# Reading a Binder Interface on CcmK4

The target is CcmK4, a bacterial carboxysome shell protein; carboxysomes are compartments that help bacteria fix carbon dioxide.

Target sequence: MSQQAIGSLETKGFPPILAAADAMVKAGRITIVSYMRAGSARFAVNIRGDVSEVKTAMDAGIEAAKNTPGGTLETWVIIPRPHENVEAVFPIGFGPEVEQYRLSAEGTGSGRR

The binder is a small protein of 63 residues, built from three helices.

Starting design: SNQEIIIIMIIREMREYYKNGKNSPRTRRHDLSVLRKMEKSTNYDDEVKEEIREAIRFFEERQ

The two are predicted to dock like this:
Amino acid sequence: MSQQAIGSLETKGFPPILAAADAMVKAGRITIVSYMRAGSARFAVNIRGDVSEVKTAMDAGIEAAKNTPGGTLETWVIIPRPHENVEAVFPIGFGPEVEQYRLSAEGTGSGRR
Amino acid sequence: SNQEIIIIMIIREMREYYKNGKNSPRTRRHDLSVLRKMEKSTNYDDEVKEEIREAIRFFEERQ
Repeated sequence: MSQQAIGSLETKGFPPILAAADAMVKAGRITIVSYMRAGSARFAVNIRGDVSEVKTAMDAGIEAAKNTPGGTLETWVIIPRPHENVEAVFPIGFGPEVEQYRLSAEGTGSGRR
Repeated sequence: SNQEIIIIMIIREMREYYKNGKNSPRTRRHDLSVLRKMEKSTNYDDEVKEEIREAIRFFEERQ
């Protein structure tokens, strides 16, 4: 069982979180493991992958969020070797509210429009 | 792809947030700006590109 790095990035406003997600998926081989709404127009994207890919993706996401008006970069963290306790509480998966968007996106290629 | 799914999910949440009256006119302008920048990208699959175009139309129609 390999231990993967964790990255987390939180913004206020949709423009910076969308720009950050776009930049992260372009910059590194990472998996976005959760997207969540924290209320008060605060949004977080959480990623996992090899430590070098997570660092590269997070650097790109941070820069994109900083350079995108319509909100603010609130916080970010990179955990290269997350401890078991961090893994247990780290948000992983897509909650019911966003799961519907995931299933719809996956089903687009199988069904008629 | 998983990357495409995440982008679509964020865009759909963005539209739902607007429908619920959580946006201001100032926020809408910036929502459009980021979507238009992404539309110019050529690295997304056609399905993601269409989702971006749909979102741009959605916000333009609502001023």

In the starting design, the first helix does most of the work. Its I10, I11 and M14 rest against the target's L18, while E13, M14 and Y17 gather around the target's F14. The second helix brings H30 and V34 to the target's P15, and M38 to L18 and D22. In the loop that follows, Y44 hydrogen-bonds to the target's D22.

All of this, poses and outcomes alike, is computed from predicted structures and their interfaces, not measured in a laboratory. Each design below alters the best design so far, and its replacements carry forward only if the model prefers the result.

## Along the first helix, from I32 to E106

What happens if I5A, R12E, K22M and E47D go in together? The model sees essentially no change, so none is kept. A5 and E12 lose the contacts that I5 made with the target's E106 and R12 with Y101 and S104. M22 removes a positive charge sitting near the target's R37. Gains and losses may offset each other, but the contacts cannot show which matter.

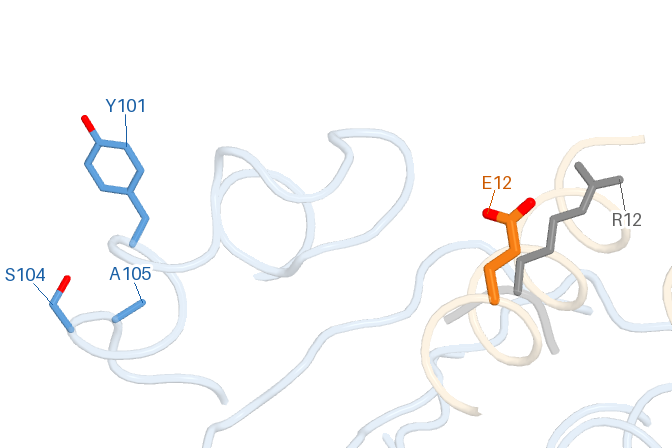
Close-up of R12E near the target's Y101, S104 and A105, with the old side chain gray, the new one orange and the target's residues blue. Each close-up shows one of several predicted models, with close polar atoms joined by dashes; the description keeps to bonds found in a majority of the models.

Now a single replacement near the start of the same helix: Q3S. Does a shorter polar side chain serve better there? This design is more likely to bind, by the model, and S3 carries forward. Q3 rests against the target's V25; S3 instead touches I32 and hydrogen-bonds to its backbone. N2 gains a hydrogen bond to that backbone too, and I6 reaches V33 and S34. Serine's small size probably lets the helix start sit closer to this strand.

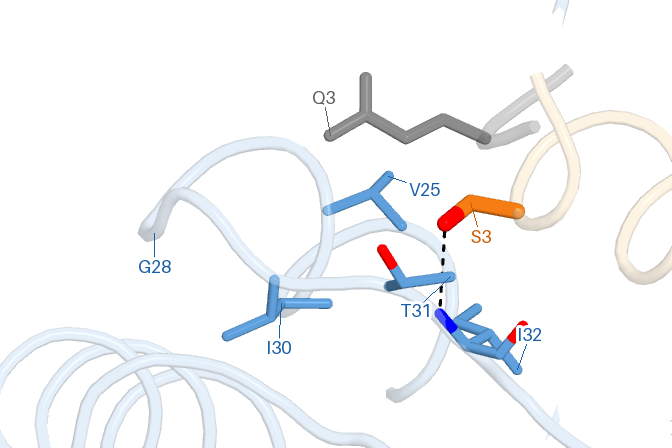
Close-up of Q3S beside the target's V25, T31 and I32.

Suppose I5V, I11P, D45Q and E47M are combined. Can the helix tolerate them? The design is predicted to bind far more weakly, and S3 remains in the best design so far without these additions. The model no longer settles on a reliable placement, so there are no new contacts to compare. Before the change, I11 rests on the target's L18 and E47 bonds to T108. Proline fits poorly inside a helix, which may contribute, though the four replacements are not separated.

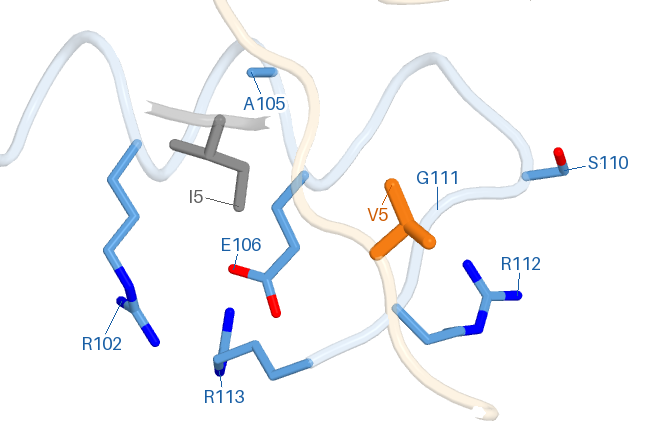
Close-up of I5V, laid onto the earlier design's pose, near the target's R102, A105 and E106.

What of S1D, N2M, I5Y and E13K? Together they are expected to hurt badly, and all are dropped. Again the binder has no dependable position. In the best design so far, E13 forms a salt bridge with the target's R37, and K13 would put a positive charge near another positive charge. That repulsion is a plausible part of the loss, but the other three replacements could share it.

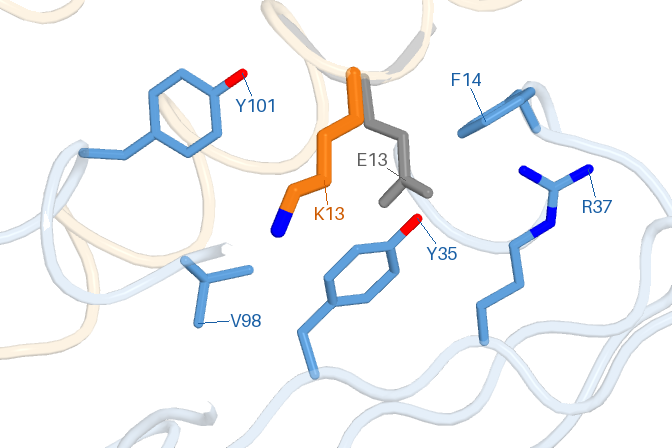
Close-up of E13K, laid onto the earlier design's pose, near the target's F14, Y35 and R37.

## Around F14, R37 and the helix ends

Consider S3H, Y17Q, H30M and E47Q. Do larger or differently polar groups hold the same ground? Binding is predicted to weaken greatly, and the set is left out. H3 touches the target's V25 and I32 but loses the hydrogen bond to the I32 backbone. Q17 keeps F14 and loses R37, while M30 loses P15. Histidine's extra bulk may disturb the snug fit at position 3, where I6 also loses V33 and S34.

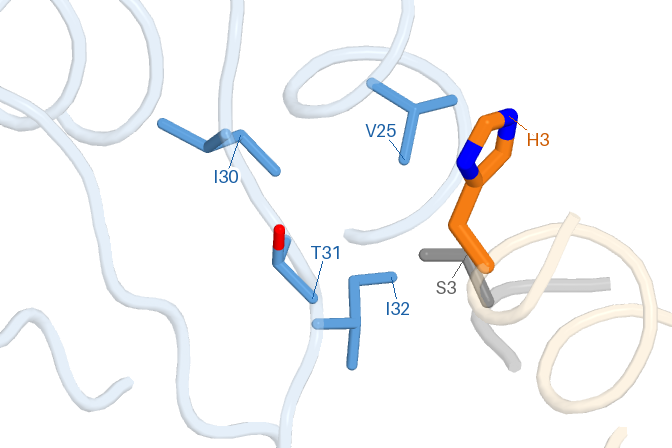
Close-up of S3H near the target's V25, T31 and I32.

How much can S1A and E4I matter, when S1 only grazes the target's R113 and E4 has no lasting contact? The model marks this design as far less likely to bind, and neither replacement is kept. A1 and I4 make no lasting contacts of their own. Elsewhere, N2 loses its bond to the I32 backbone and Y44 loses V25. These losses seem too small to explain so large a drop.

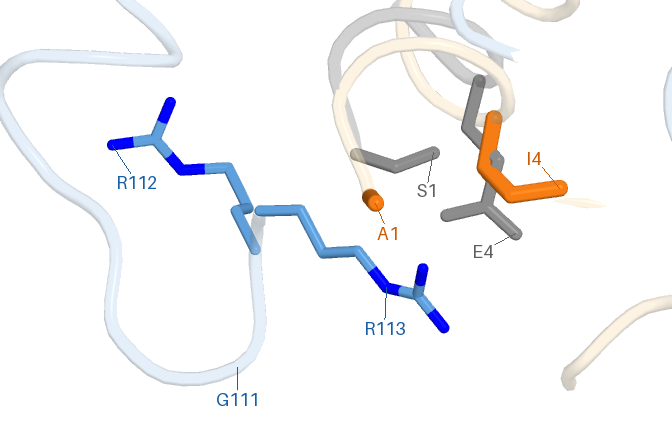
Close-up of S1A and E4I near the target's G111, R112 and R113.

If E13M and E47H replace two acids, does the interface hold? It is predicted to weaken severely, and both acids stay. No trustworthy pose remains to inspect. E13 had paired with the target's R37 and bonded to Y35; methionine has no charge to offer that arginine. This may explain some of the loss, although H47 also replaces a residue that bonds to T108.

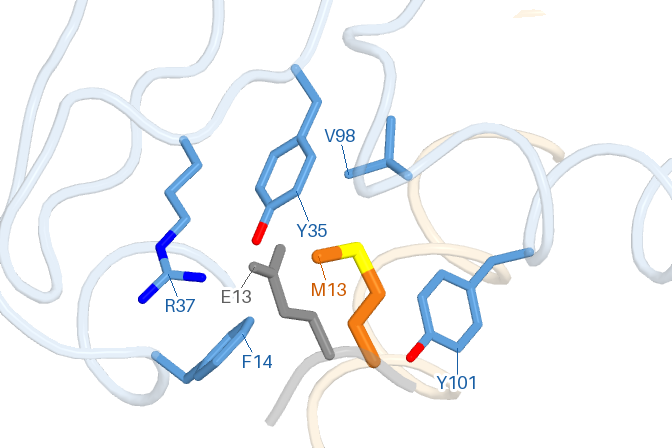
Close-up of E13M near the target's F14, Y35 and R37.

What about four replacements on one helix, I6L, M9Q, R12H and E13Q? They are expected to hurt a great deal, and the best design so far is unchanged. The pose is lost once more. Here too position 13 gives up its negative charge, consistent with a need for an acid near R37, but the simultaneous changes at 6, 9 and 12 prevent a firm assignment.

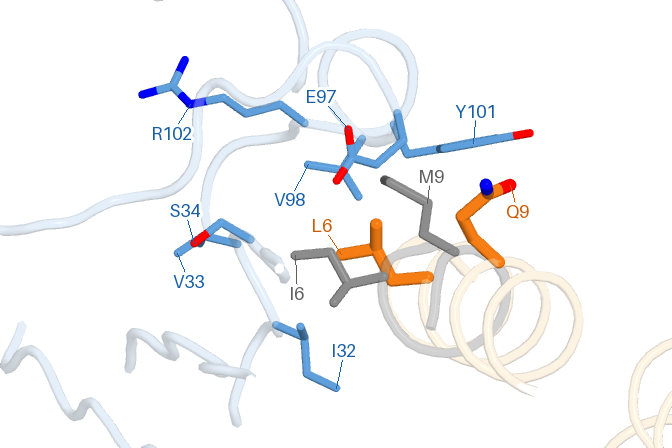
Close-up of I6L and M9Q near the target's I32, V33, V98 and Y101.

## The loop beside D22 and K26

Next come S1E, I6Y, S41Y and Y44R. Can new polar contacts make up for the old ones? By the model, this design is less likely to bind, so the originals remain. Y6 hydrogen-bonds to the V33 backbone but no longer meets the target's F94. R44 gains a salt bridge with D22, yet its positive charge also lies near K26, which may reduce the benefit. The bundle hides each replacement's share.

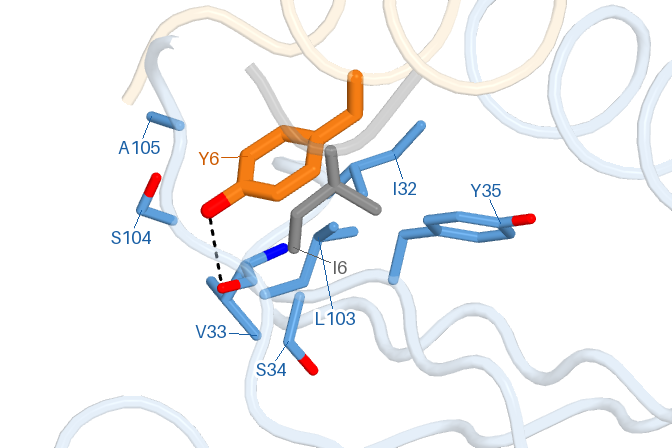
Close-up of I6Y near the target's I32, V33, S34 and Y35.

R12E returns, now paired with T42I. Does the new setting matter? The pair is predicted to be much weaker, and neither is adopted. E12 gives up Y101 and only grazes T108, I42 loses a slight touch on K26, and S41 loses its hydrogen bond there. Because R12E also appeared in a design that broke even, these contacts do not settle why this one falls so far.

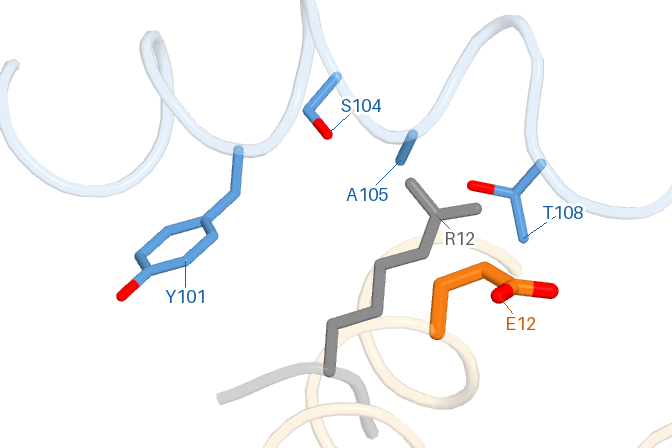
Close-up of R12E near the target's Y101, S104 and T108.

## Where the first two helices meet F14 and P15

Does a shorter acid suit position 13, and a greasy residue suit position 31? E13D and D31L test both at once. The pair is expected to help, and both carry forward with S3. D13 keeps the hydrogen bond to the target's Y35 and the salt bridge with R37. L31 settles against F14 and P15, which D31 only skimmed. A nonpolar side chain plausibly suits those nonpolar neighbors better, though the design does not isolate either replacement.

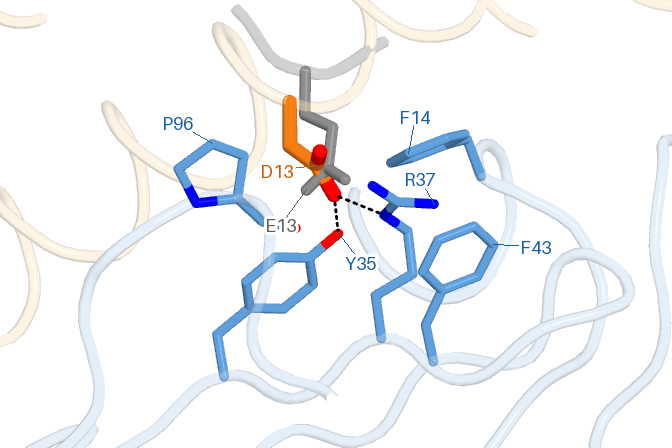
Close-up of E13D near the target's F14, Y35 and R37.

Would more aromatic surface help, through M9W, Y18R, K37F and Y44F? The model predicts weaker binding, so the set is not retained. W9 only grazes T108, and R18 loses the contact Y18 had with F14. F44 keeps V25 but loses D22, including the hydrogen bond. Phenylalanine lacks tyrosine's polar group, a likely handicap beside D22, but only one of four candidates for blame.

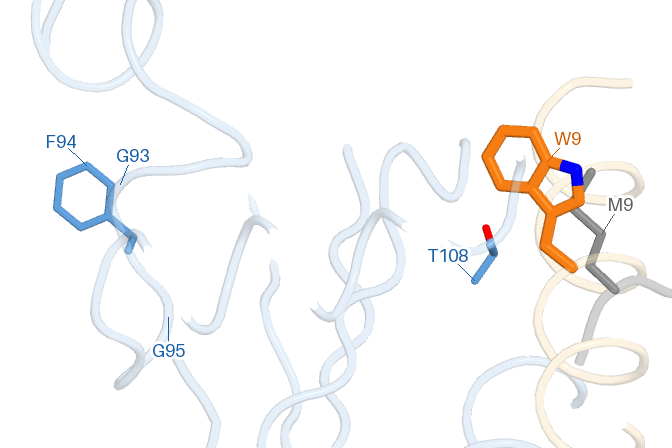
Close-up of M9W near the target's F94, G95 and T108.

Position 3 comes up alone again, as S3D. Is a charge acceptable where serine sits? This design is predicted to bind less well, and S3 stays. D3 still hydrogen-bonds to the I32 backbone, but its packing moves from I32 to V25, and I6 loses S34. Since the hydrogen bond survives, the added negative charge may be what fits poorly here.

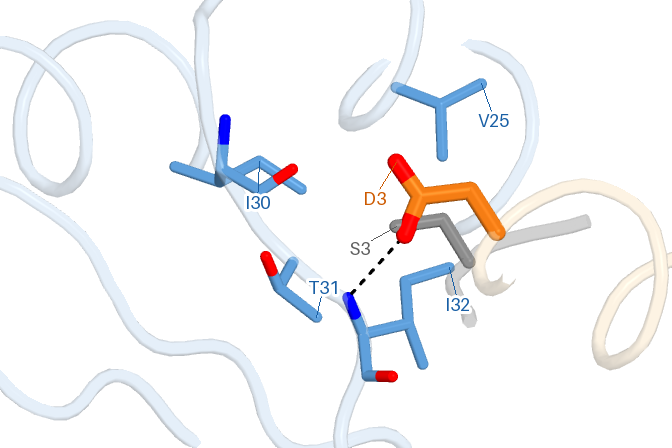
Close-up of S3D near the target's V25, T31 and I32.

What do I10Q and L31M do to the core of the contact? Together they are expected to hurt, and neither is kept. Both new residues touch the same target residues as before: Q10 meets L18 and Y35, M31 meets F14 and P15. Glutamine's polarity may suit the greasy surface of L18 poorly. Elsewhere, L35 loses L18.

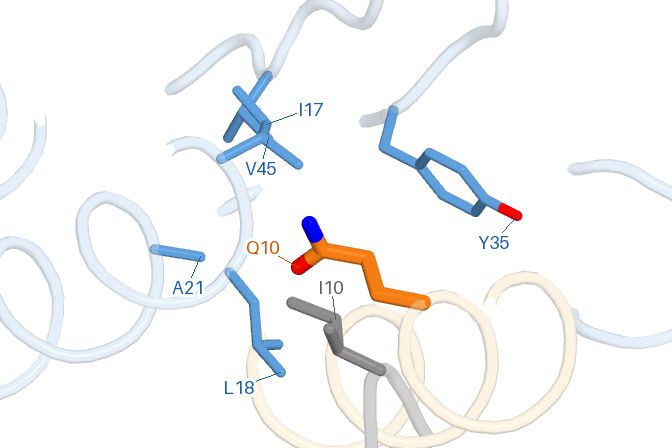
Close-up of I10Q near the target's L18, A21 and Y35.

## Both helices together, and back to K26

Now N2M, M14A, H30G and K37H are combined. Does trimming at 14 and 30 cost too much? The design is more likely to bind, by the model, and all four carry forward with S3, D13 and L31. M2 exchanges N2's hydrogen bond for contacts with the target's T31 and V33. A14 keeps F14 but gives up L18, G30 only brushes P15 and P69, and T27 now reaches P15. M2's larger nonpolar surface may help, but the gain belongs to the group.

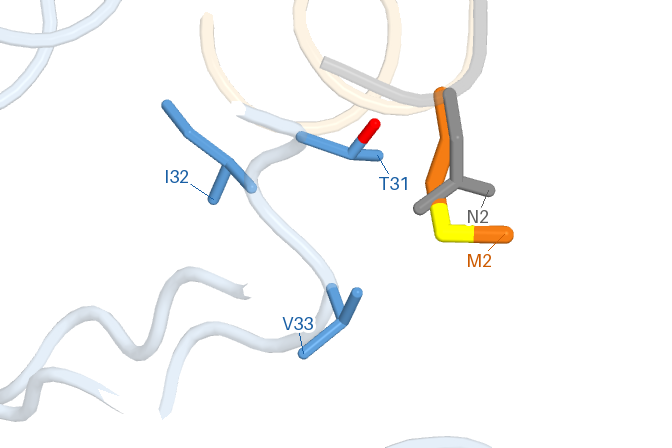
Close-up of N2M near the target's T31, I32 and V33.

With S41T alone, do firmer bonds to the target's K26 make a difference? Not noticeably: the prediction is about level, and S41 stays. T41 hydrogen-bonds to K26 through both its backbone and its side chain, where S41 only grazes it. Extra hydrogen bonds at this spot apparently add little.

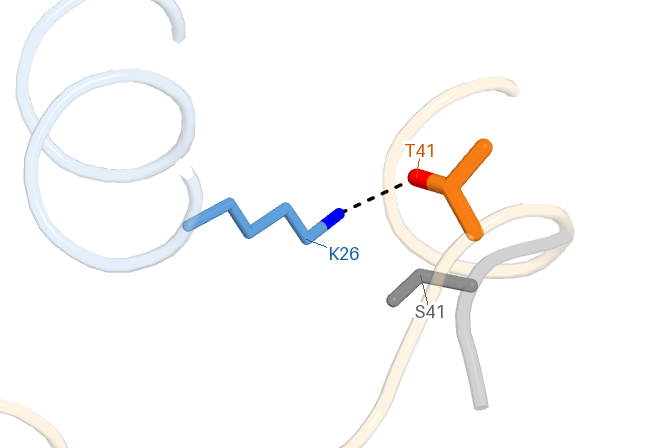
Close-up of S41T beside the target's K26.

Finally, Y17N and T27Q: does the interface need that tyrosine? The model finds the design roughly equal, so the best design so far stands. N17 keeps F14 but loses F43, Q27 trades P15 for G70, and V34 loses P15. Any cost of these lost contacts seems to be balanced elsewhere, in a way the contacts do not reveal.

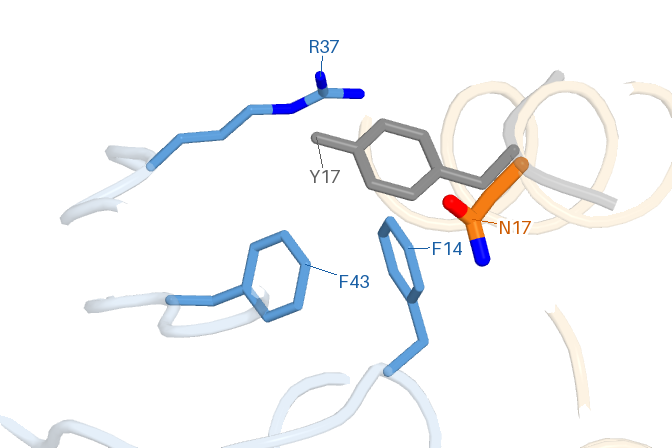
Close-up of Y17N near the target's F14, R37 and F43.

The overall best is therefore the design carrying N2M, Q3S, E13D, M14A, H30G, D31L and K37H. It is predicted to bind far better than the starting design, with a confident pose.

Final design: SMSEIIIIMIIRDAREYYKNGKNSPRTRRGLLSVLRHMEKSTNYDDEVKEEIREAIRFFEERQ

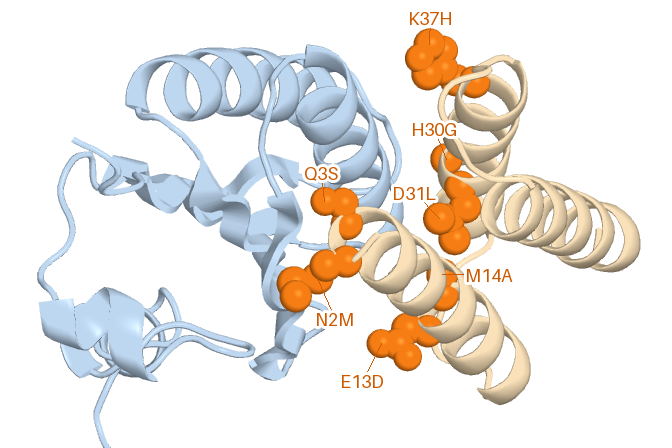
The whole final complex, with the target pale blue, the binder pale orange and the side chains that differ from the start as orange spheres.

## What this target wants from a binder

The predictions favor a first helix that lies along the target's I32 to Y35 strand and reaches L18 and F14. The clearest lesson is at position 3, where a small, uncharged polar residue does best: serine beats glutamine and aspartate in single replacements, and histidine appears only in a losing group. Position 2 can use methionine against T31 and V33, although it appears in both a winning and a losing group.

At 6, 10 and 11, keep nonpolar residues facing the strand and L18; every departure tried from isoleucine there came in a weaker group. At 13, an acid facing R37 looks valuable: aspartate arrives in a winning pair, while lysine, methionine and glutamine all fall in losing groups. At 31, leucine suits F14 and P15, with V34 and L35 continuing the nonpolar contact toward L18. Tyrosine at 44, bonded to D22, looks worth keeping.

Avoid positive charge near R37, proline within the first helix, and polar groups facing L18, though each of these warnings rests on grouped replacements. Finally, do not simply count contacts: new bonds to K26 bring no predicted gain, and trimming at 14 and 30 belongs to a group that improves.